The starting design was a nanobody modelled against an archaeal protein containing a uroporphyrinogen decarboxylase (URO-D) domain. All structures and outcomes were obtained by computation, with none measured experimentally.

Target sequence, possibly a single domain: MTSRGGVGVLHICGNVQKILKEMAEVGFDALSIEEKVDVAAAKAVIGPRPALVGNISAAKTLFLGKPEQVREEAKRAIAAGINVLAPGCGIAPRTPLENIRALVDAST

Starting nanobody: QVQLVESGGGSVQAGGSLRLSCAASGNTSSIMNAGWFRQGPGKEREGVASIIIILGRPYYTDSVKGRFTISQDNAKNTIYLQMNSLKPEDTAMYFCAGSSQLLVGPPLAPLYQYWGRGTQVTVSS

Here is the predicted structure of the unmutated complex.
Amino acid sequence: MTSRGGVGVLHICGNVQKILKEMAEVGFDALSIEEKVDVAAAKAVIGPRPALVGNISAAKTLFLGKPEQVREEAKRAIAAGINVLAPGCGIAPRTPLENIRALVDAST
Amino acid sequence: QVQLVESGGGSVQAGGSLRLSCAASGNTSSIMNAGWFRQGPGKEREGVASIIIILGRPYYTDSVKGRFTISQDNAKNTIYLQMNSLKPEDTAMYFCAGSSQLLVGPPLAPLYQYWGRGTQVTVSS
């Protein structure tokens, strides 16, 4: 097994808010979180060490929503401390391309 | 299973240019993001540029913005890094990487699952 440094990425589907501090203390390089997690509260608990990845709703927002809803949720996630925008848990196969574009555009 | 093979590395003088290639084979349809990473002497591996395959949309770290261009050729399953105005600090082993996740923002190495062996770029003053 080739080591590349750090502990890697922990990705957990579901609401993990109550154990978030314990997960951050393991020393992961990044923590992948879904839409149920309050990003600002999570950032306050874990500090700067793990990069936060997520937390855009894959079903409600990316699959079922409209581009403006995607932009608004993405901008809120960035403002709250998300470092890399990503669906919180899996992307639906038929997610509208315009919603993927809106997600990417919101990061600029 | 995905395999990534880099090529195009070498030695150049400061101010010069190089073009890196990364040929992908295997189950390439599973790759949503591709990117270039580098590791210089005594440094941690860092992201350089990435591209969201379905959109062709690039991301660049600040240190290379305006100098490097990532691009793709879907017919050849190949990603490129055009490196212009090279500086000695660009000296590093350069790695091609792929991720099965949709990722928007800085390329972070832990988020990538598929890796090439790397190609050396050396920039002399």

Numbering runs sequentially along each chain and follows no antibody scheme. The interface was mostly hydrophobic. The binder's CDR2 loop lay against helical target residues Leu97, Ile100, Arg101 and Val104, with binder Arg57 forming a salt bridge to target Asp105. CDR3 covered target strand and loop residues including Val9, Val53, Val84 and Pro87, and binder Val104 made a backbone hydrogen bond with target Leu85.

## Step 1: Positions 55, 103 and 111

Isoleucine in place of binder Leu55 and Leu111, with methionine in place of Leu103, was computed to be unfavorable. Residue 55 lost target Ile100 and residue 111 lost target Val53 and Val84, while the methionine kept Val84. Since all remained hydrophobic, shape probably mattered, although no substitution was isolated.

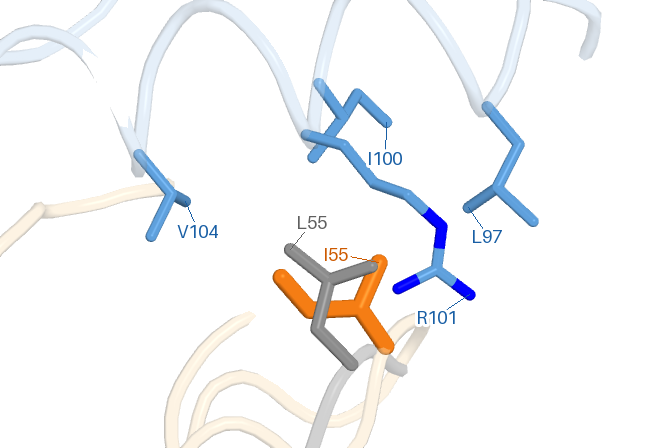
Isoleucine (orange) in place of binder Leu55 (gray), with target Leu97, Ile100, Arg101 and Val104 (blue). Here and below, any dashes link polar atoms that lie close in one sampled model; a bond that most other predictions lack is treated as absent in the text.

## Step 2: Position 102

Valine in place of binder Leu102 lowered predicted affinity. Leucine had rested against target Pro87 and Ile100, whereas valine only grazed them and their neighbors, suggesting it was too short for the site.

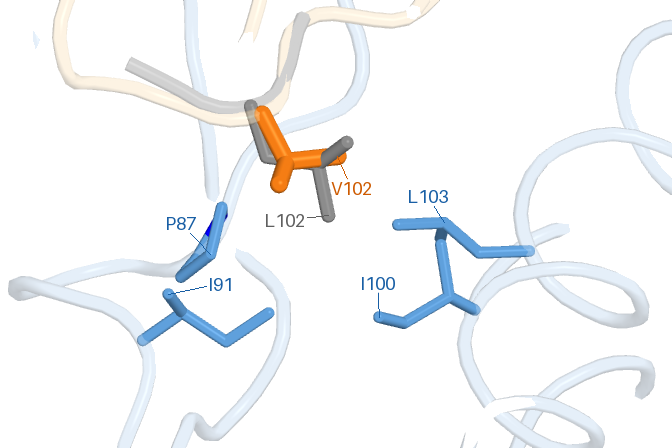
Valine in place of binder Leu102, with target Pro87, Ile91, Ile100 and Leu103.

## Step 3: Positions 28, 53, 103 and 104

A binder with valine in place of Thr28 and Ile53, tyrosine in place of Leu103 and isoleucine in place of Val104 came out ahead in the prediction and became the working design. Neither new valine contacted the target consistently. The tyrosine kept target Val84 and added Val53 and Ala86, while the isoleucine preserved the backbone hydrogen bond and contacts with target Leu85, Leu103 and Val104. The ring's broader coverage may have outweighed contacts lost by binder Leu102, Leu108 and Leu111, but its share could not be separated.

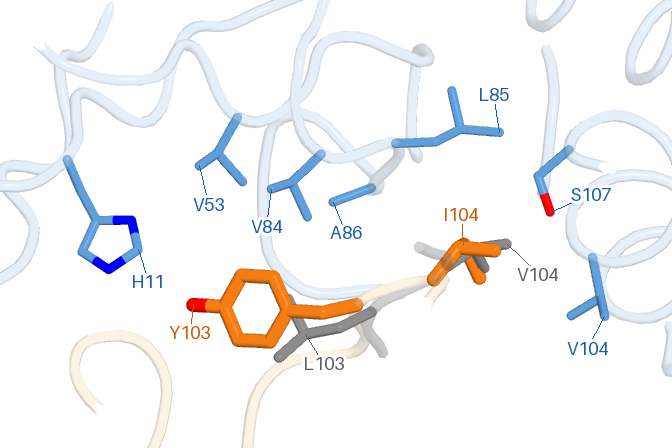
Isoleucine in place of binder Val104 and tyrosine in place of Leu103, with target Val53, Val84, Leu85, Ala86 and Val104.

## Step 4: Position 102

Threonine in place of binder Leu102 caused a large predicted loss. Leucine had contacted target Pro87, but the variant could not be placed reliably on the target. A short, polar side chain probably suited this nonpolar site poorly.

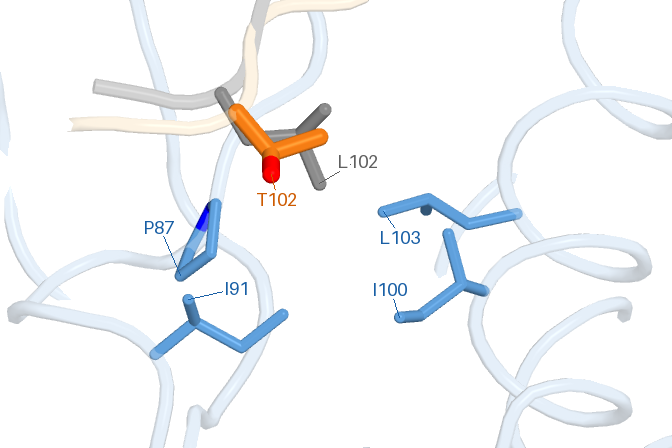
Threonine in place of binder Leu102, with target Pro87, Ile91, Ile100 and Leu103.

## Step 5: Positions 55, 101 and 102

Proline in place of binder Leu55, aspartate in place of Gln101 and phenylalanine in place of Leu102 were together far inferior by the score. No dependable binding arrangement emerged. Gln101 had lacked a stable contact, while the leucines had engaged the target helix and Pro87, making their replacement a plausible cause.

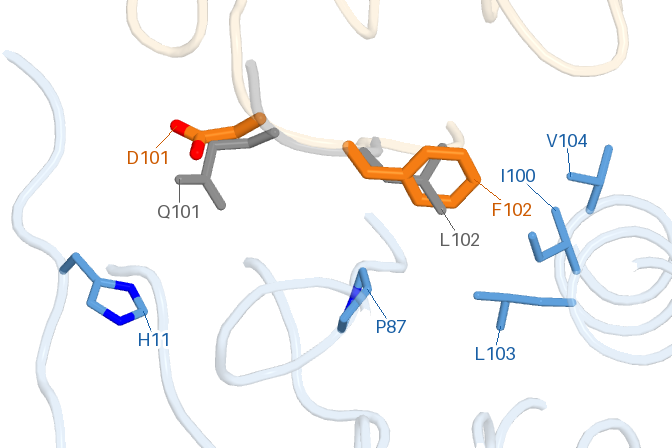
Phenylalanine in place of binder Leu102 and aspartate in place of Gln101, with target His11, Pro87 and Ile100.

## Step 6: Positions 54, 102, 108 and 111

Predicted affinity was much lower with glutamate in place of binder Ile54, tyrosine in place of Leu102, lysine in place of Leu108 and glycine in place of Leu111. The original residues had faced nonpolar target Leu97, Ile100, Pro87 and Val84, and the variant's placement was uncertain. Added charge and lost hydrophobic surface may both have contributed.

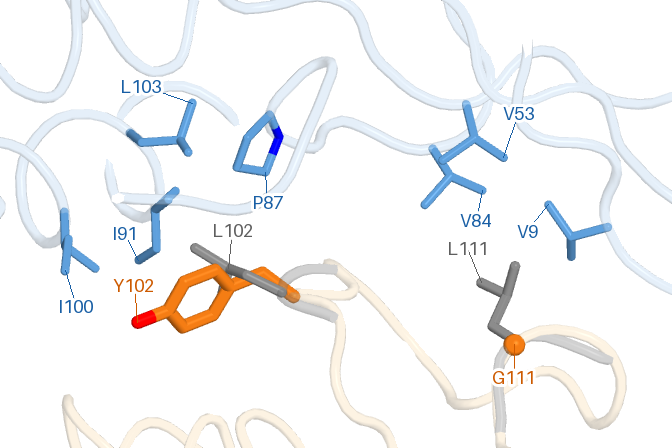
Tyrosine in place of binder Leu102 and glycine in place of Leu111, overlaid on the earlier pose, with target Val9, Val53, Val84 and Pro87.

## Step 7: Positions 53, 57 and 103

Isoleucine in place of binder Val53, lysine in place of Arg57 and leucine in place of Tyr103 left predicted affinity about unchanged and were not retained. Residue 53 still made no consistent contact, lysine kept target Val104 without the Asp105 salt bridge, and leucine only brushed the tyrosine's former partners. Binder Leu111 regained target Val53, possibly compensating.

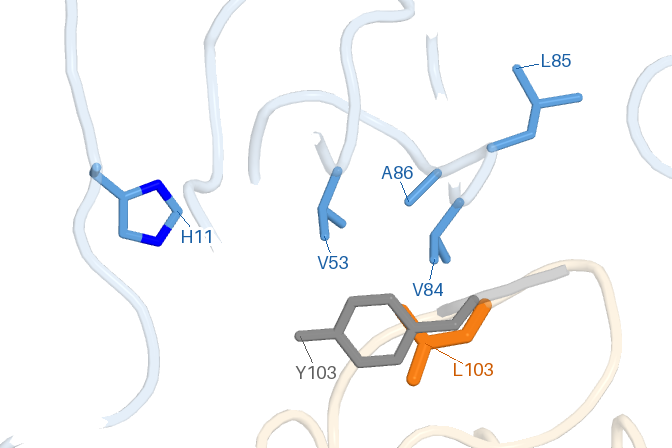
Leucine in place of binder Tyr103, with target Val53, Val84, Leu85 and Ala86.

## Step 8: Positions 55, 59 and 104

Tyrosine in place of binder Leu55, serine in place of Tyr59 and valine in place of Ile104 came out far behind in the prediction. Valine kept the isoleucine's contacts, and Tyr59 had been marginal. However, binder residues 54 and 55 both lost target Leu97 and Ile100, and binder Leu102 lost target Pro87, despite contacts gained by binder Leu108 and Leu111. The bulky tyrosine may have displaced CDR2, though it was not tested alone.

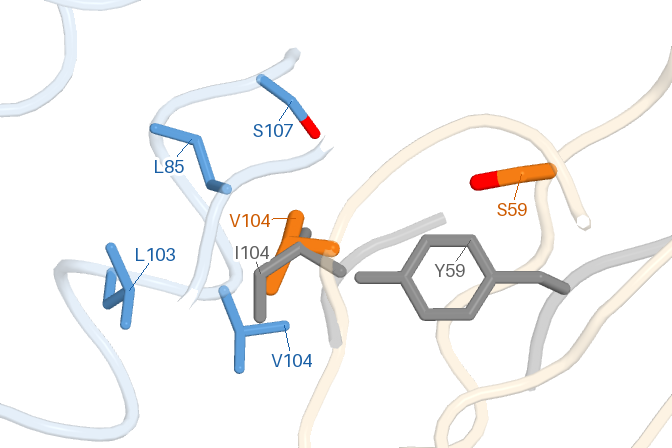
Valine in place of binder Ile104 and serine in place of Tyr59, with target Leu85, Leu103, Val104 and Ser107.

## Step 9: Position 108

Phenylalanine in place of binder Leu108 gave a predicted gain and entered the working design. Leucine had only skimmed target Val84, whereas the ring lay against Ala30, Ala51 and Val84. Covering these small nonpolar residues apparently outweighed losses elsewhere, including binder Arg57's salt bridge.

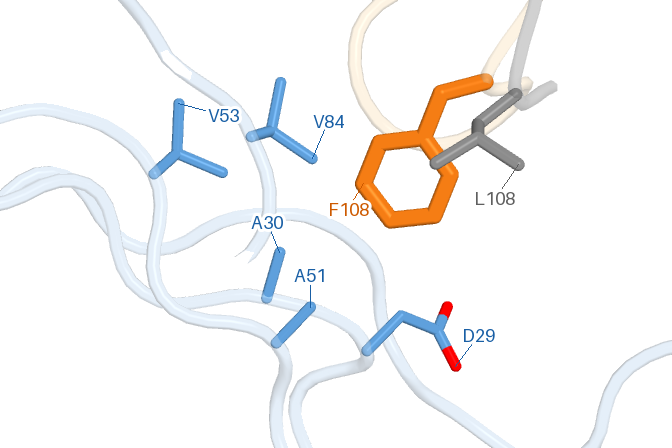
Phenylalanine in place of binder Leu108, with target Ala30, Ala51 and Val84.

## Step 10: Position 104

Tyrosine in place of binder Ile104 was computed to be unfavorable. It kept target Val104 and reached Ser107 and Thr108, but lost target Leu85, Leu103 and the backbone hydrogen bond. Binder Phe108 also lost target Val84. The ring was probably too large for the site, and regained CDR2 contacts did not make up the difference.

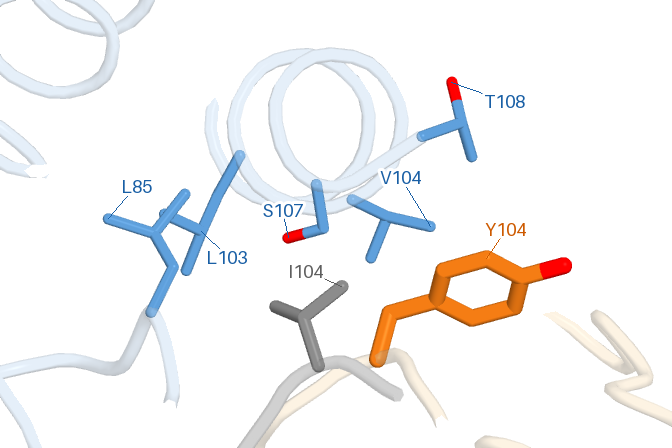
Tyrosine in place of binder Ile104, with target Leu85, Leu103, Val104, Ser107 and Thr108.

## Step 11: Positions 55, 102 and 108

Aspartate in place of binder Leu55 and Phe108, with proline in place of Leu102, sharply lowered predicted affinity. No trustworthy complex was obtained. The replaced side chains had covered the target helix and the patches around Ala30 and Pro87, largely nonpolar surfaces where burying carboxylates would likely be costly.

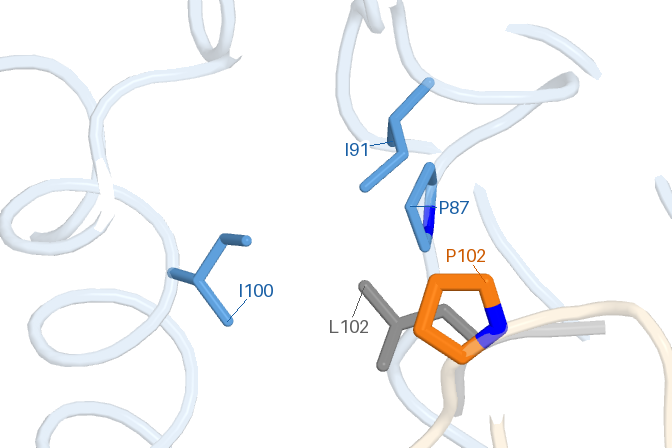
Proline in place of binder Leu102, overlaid on the earlier pose, with target Pro87, Ile91 and Ile100.

## Step 12: Positions 31, 57 and 108

Leucine in place of binder Ile31, with tryptophan in place of Arg57 and Phe108, was superior by the score, and all were carried forward. Residue 31 made no stable contact before or after. Trp57 kept target Val104 and added Arg101, while Trp108 kept the phenylalanine's partners and added target Asp29. The broad indole rings may jointly explain the gain, even though binder Leu111 loosened from target Val9 and Val53.

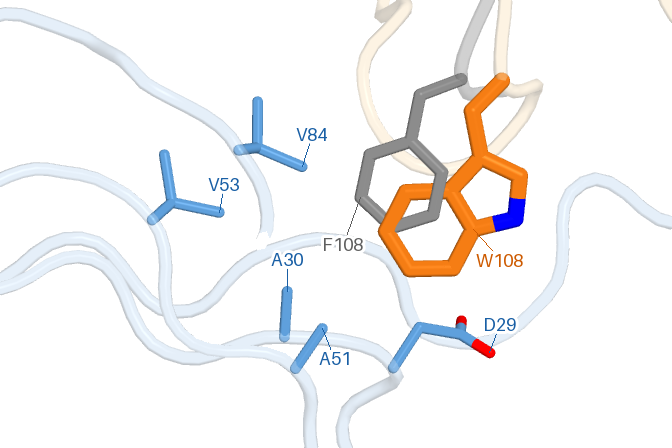
Tryptophan in place of binder Phe108, with target Asp29, Ala30, Ala51 and Val84.

## Step 13: Position 110

Lysine in place of binder Pro110 came out behind in the prediction. It kept the contact with target Asp29 and added a salt bridge to it, so the contacts did not explain the result. Losing proline's backbone rigidity was one possible cause.

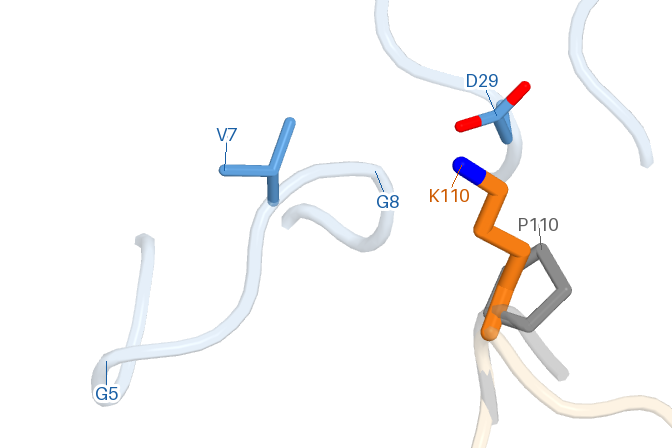
Lysine in place of binder Pro110, with target Gly8 and Asp29.

## Step 14: Positions 55, 104, 108 and 111

Alanine in place of binder Leu55 and Trp108, phenylalanine in place of Ile104 and valine in place of Leu111 were computed to be strongly unfavorable. The variant had no well-defined position on the target. Leu111 had made little contact, but the alanines presumably uncovered the target helix and Ala30 patch, and phenylalanine may have crowded target Leu85.

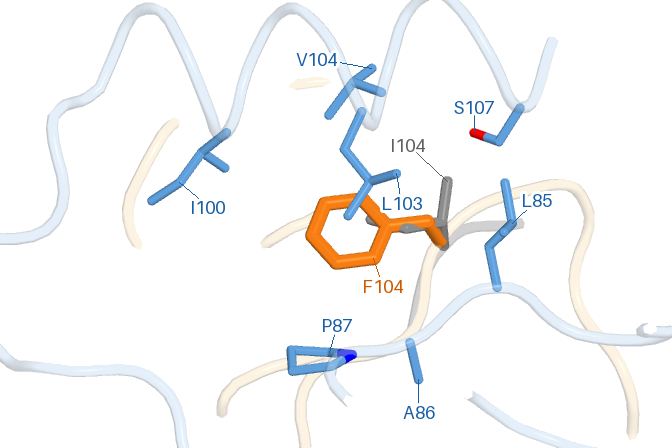
Phenylalanine in place of binder Ile104, with target Leu85, Leu103 and Val104.

## Step 15: Positions 57, 59 and 104

Valine in place of binder Trp57, asparagine in place of Tyr59 and leucine in place of Ile104 produced a predicted loss. Leucine preserved the isoleucine's interactions and added target Ser107, and residue 59 gave up only glancing contacts. Valine lost target Arg101 and scarcely reached Val104, a plausible but unisolated cause.

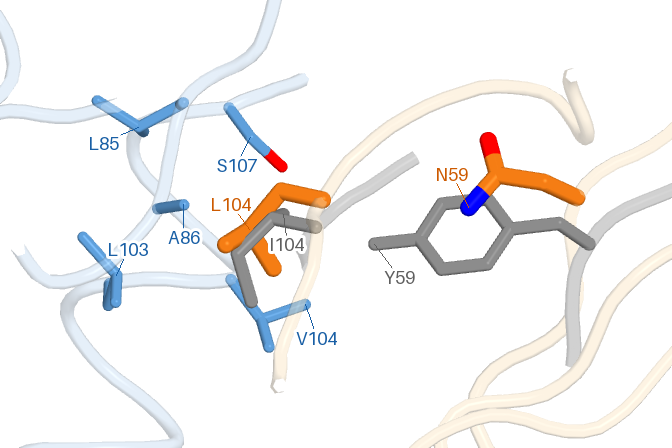
Leucine in place of binder Ile104 and asparagine in place of Tyr59, with target Leu85, Leu103, Val104 and Ser107.

## Step 16: Position 102

Serine in place of binder Leu102 was far inferior by the score. Leucine had sat against target Pro87, whereas the variant yielded no reliable complex. Like threonine, serine was probably too small and polar.

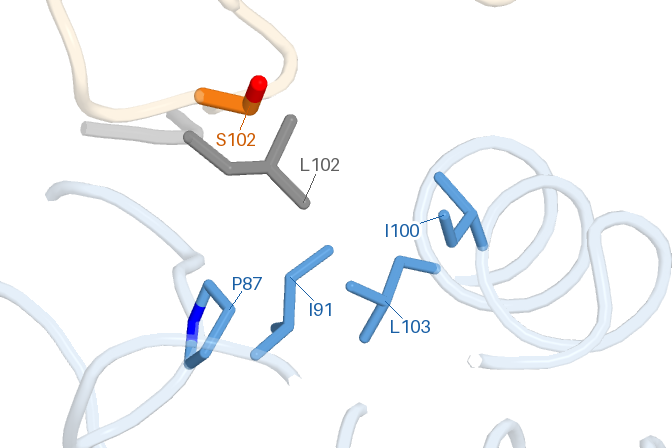
Serine in place of binder Leu102, overlaid on the earlier pose, with target Pro87, Ile91, Ile100 and Leu103.

## The resulting design

The design from step 12 was the best overall, far ahead of the start in the prediction and with a confidently modelled interface.

Final sequence: QVQLVESGGGSVQAGGSLRLSCAASGNVSSLMNAGWFRQGPGKEREGVASIIVILGWPYYTDSVKGRFTISQDNAKNTIYLQMNSLKPEDTAMYFCAGSSQLYIGPPWAPLYQYWGRGTQVTVSS

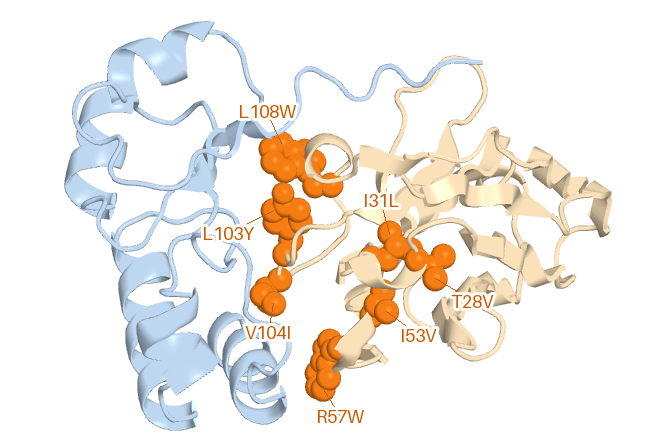
The final complex, with the target pale blue, the binder pale orange and side chains differing from the start as orange spheres.

The predictions favored broad hydrophobic coverage of this target. Single substitutions in the binder supported leucine at 102 against target Pro87, an aromatic ring at 108 over target Ala30, Ala51 and Val84, and proline over lysine at 110. They also supported an aliphatic residue at 104 that preserved the backbone hydrogen bond to target Leu85. Combined substitutions pointed less firmly to binder Ile54, Leu55 and Trp57 along the target helix, tyrosine at 103 and tryptophan as the ring at 108. The predictions argued against short or polar residues at binder position 102, tyrosine at 104 and, more tentatively, charged or very small side chains facing the nonpolar patches. Salt bridges offered no evident predicted advantage.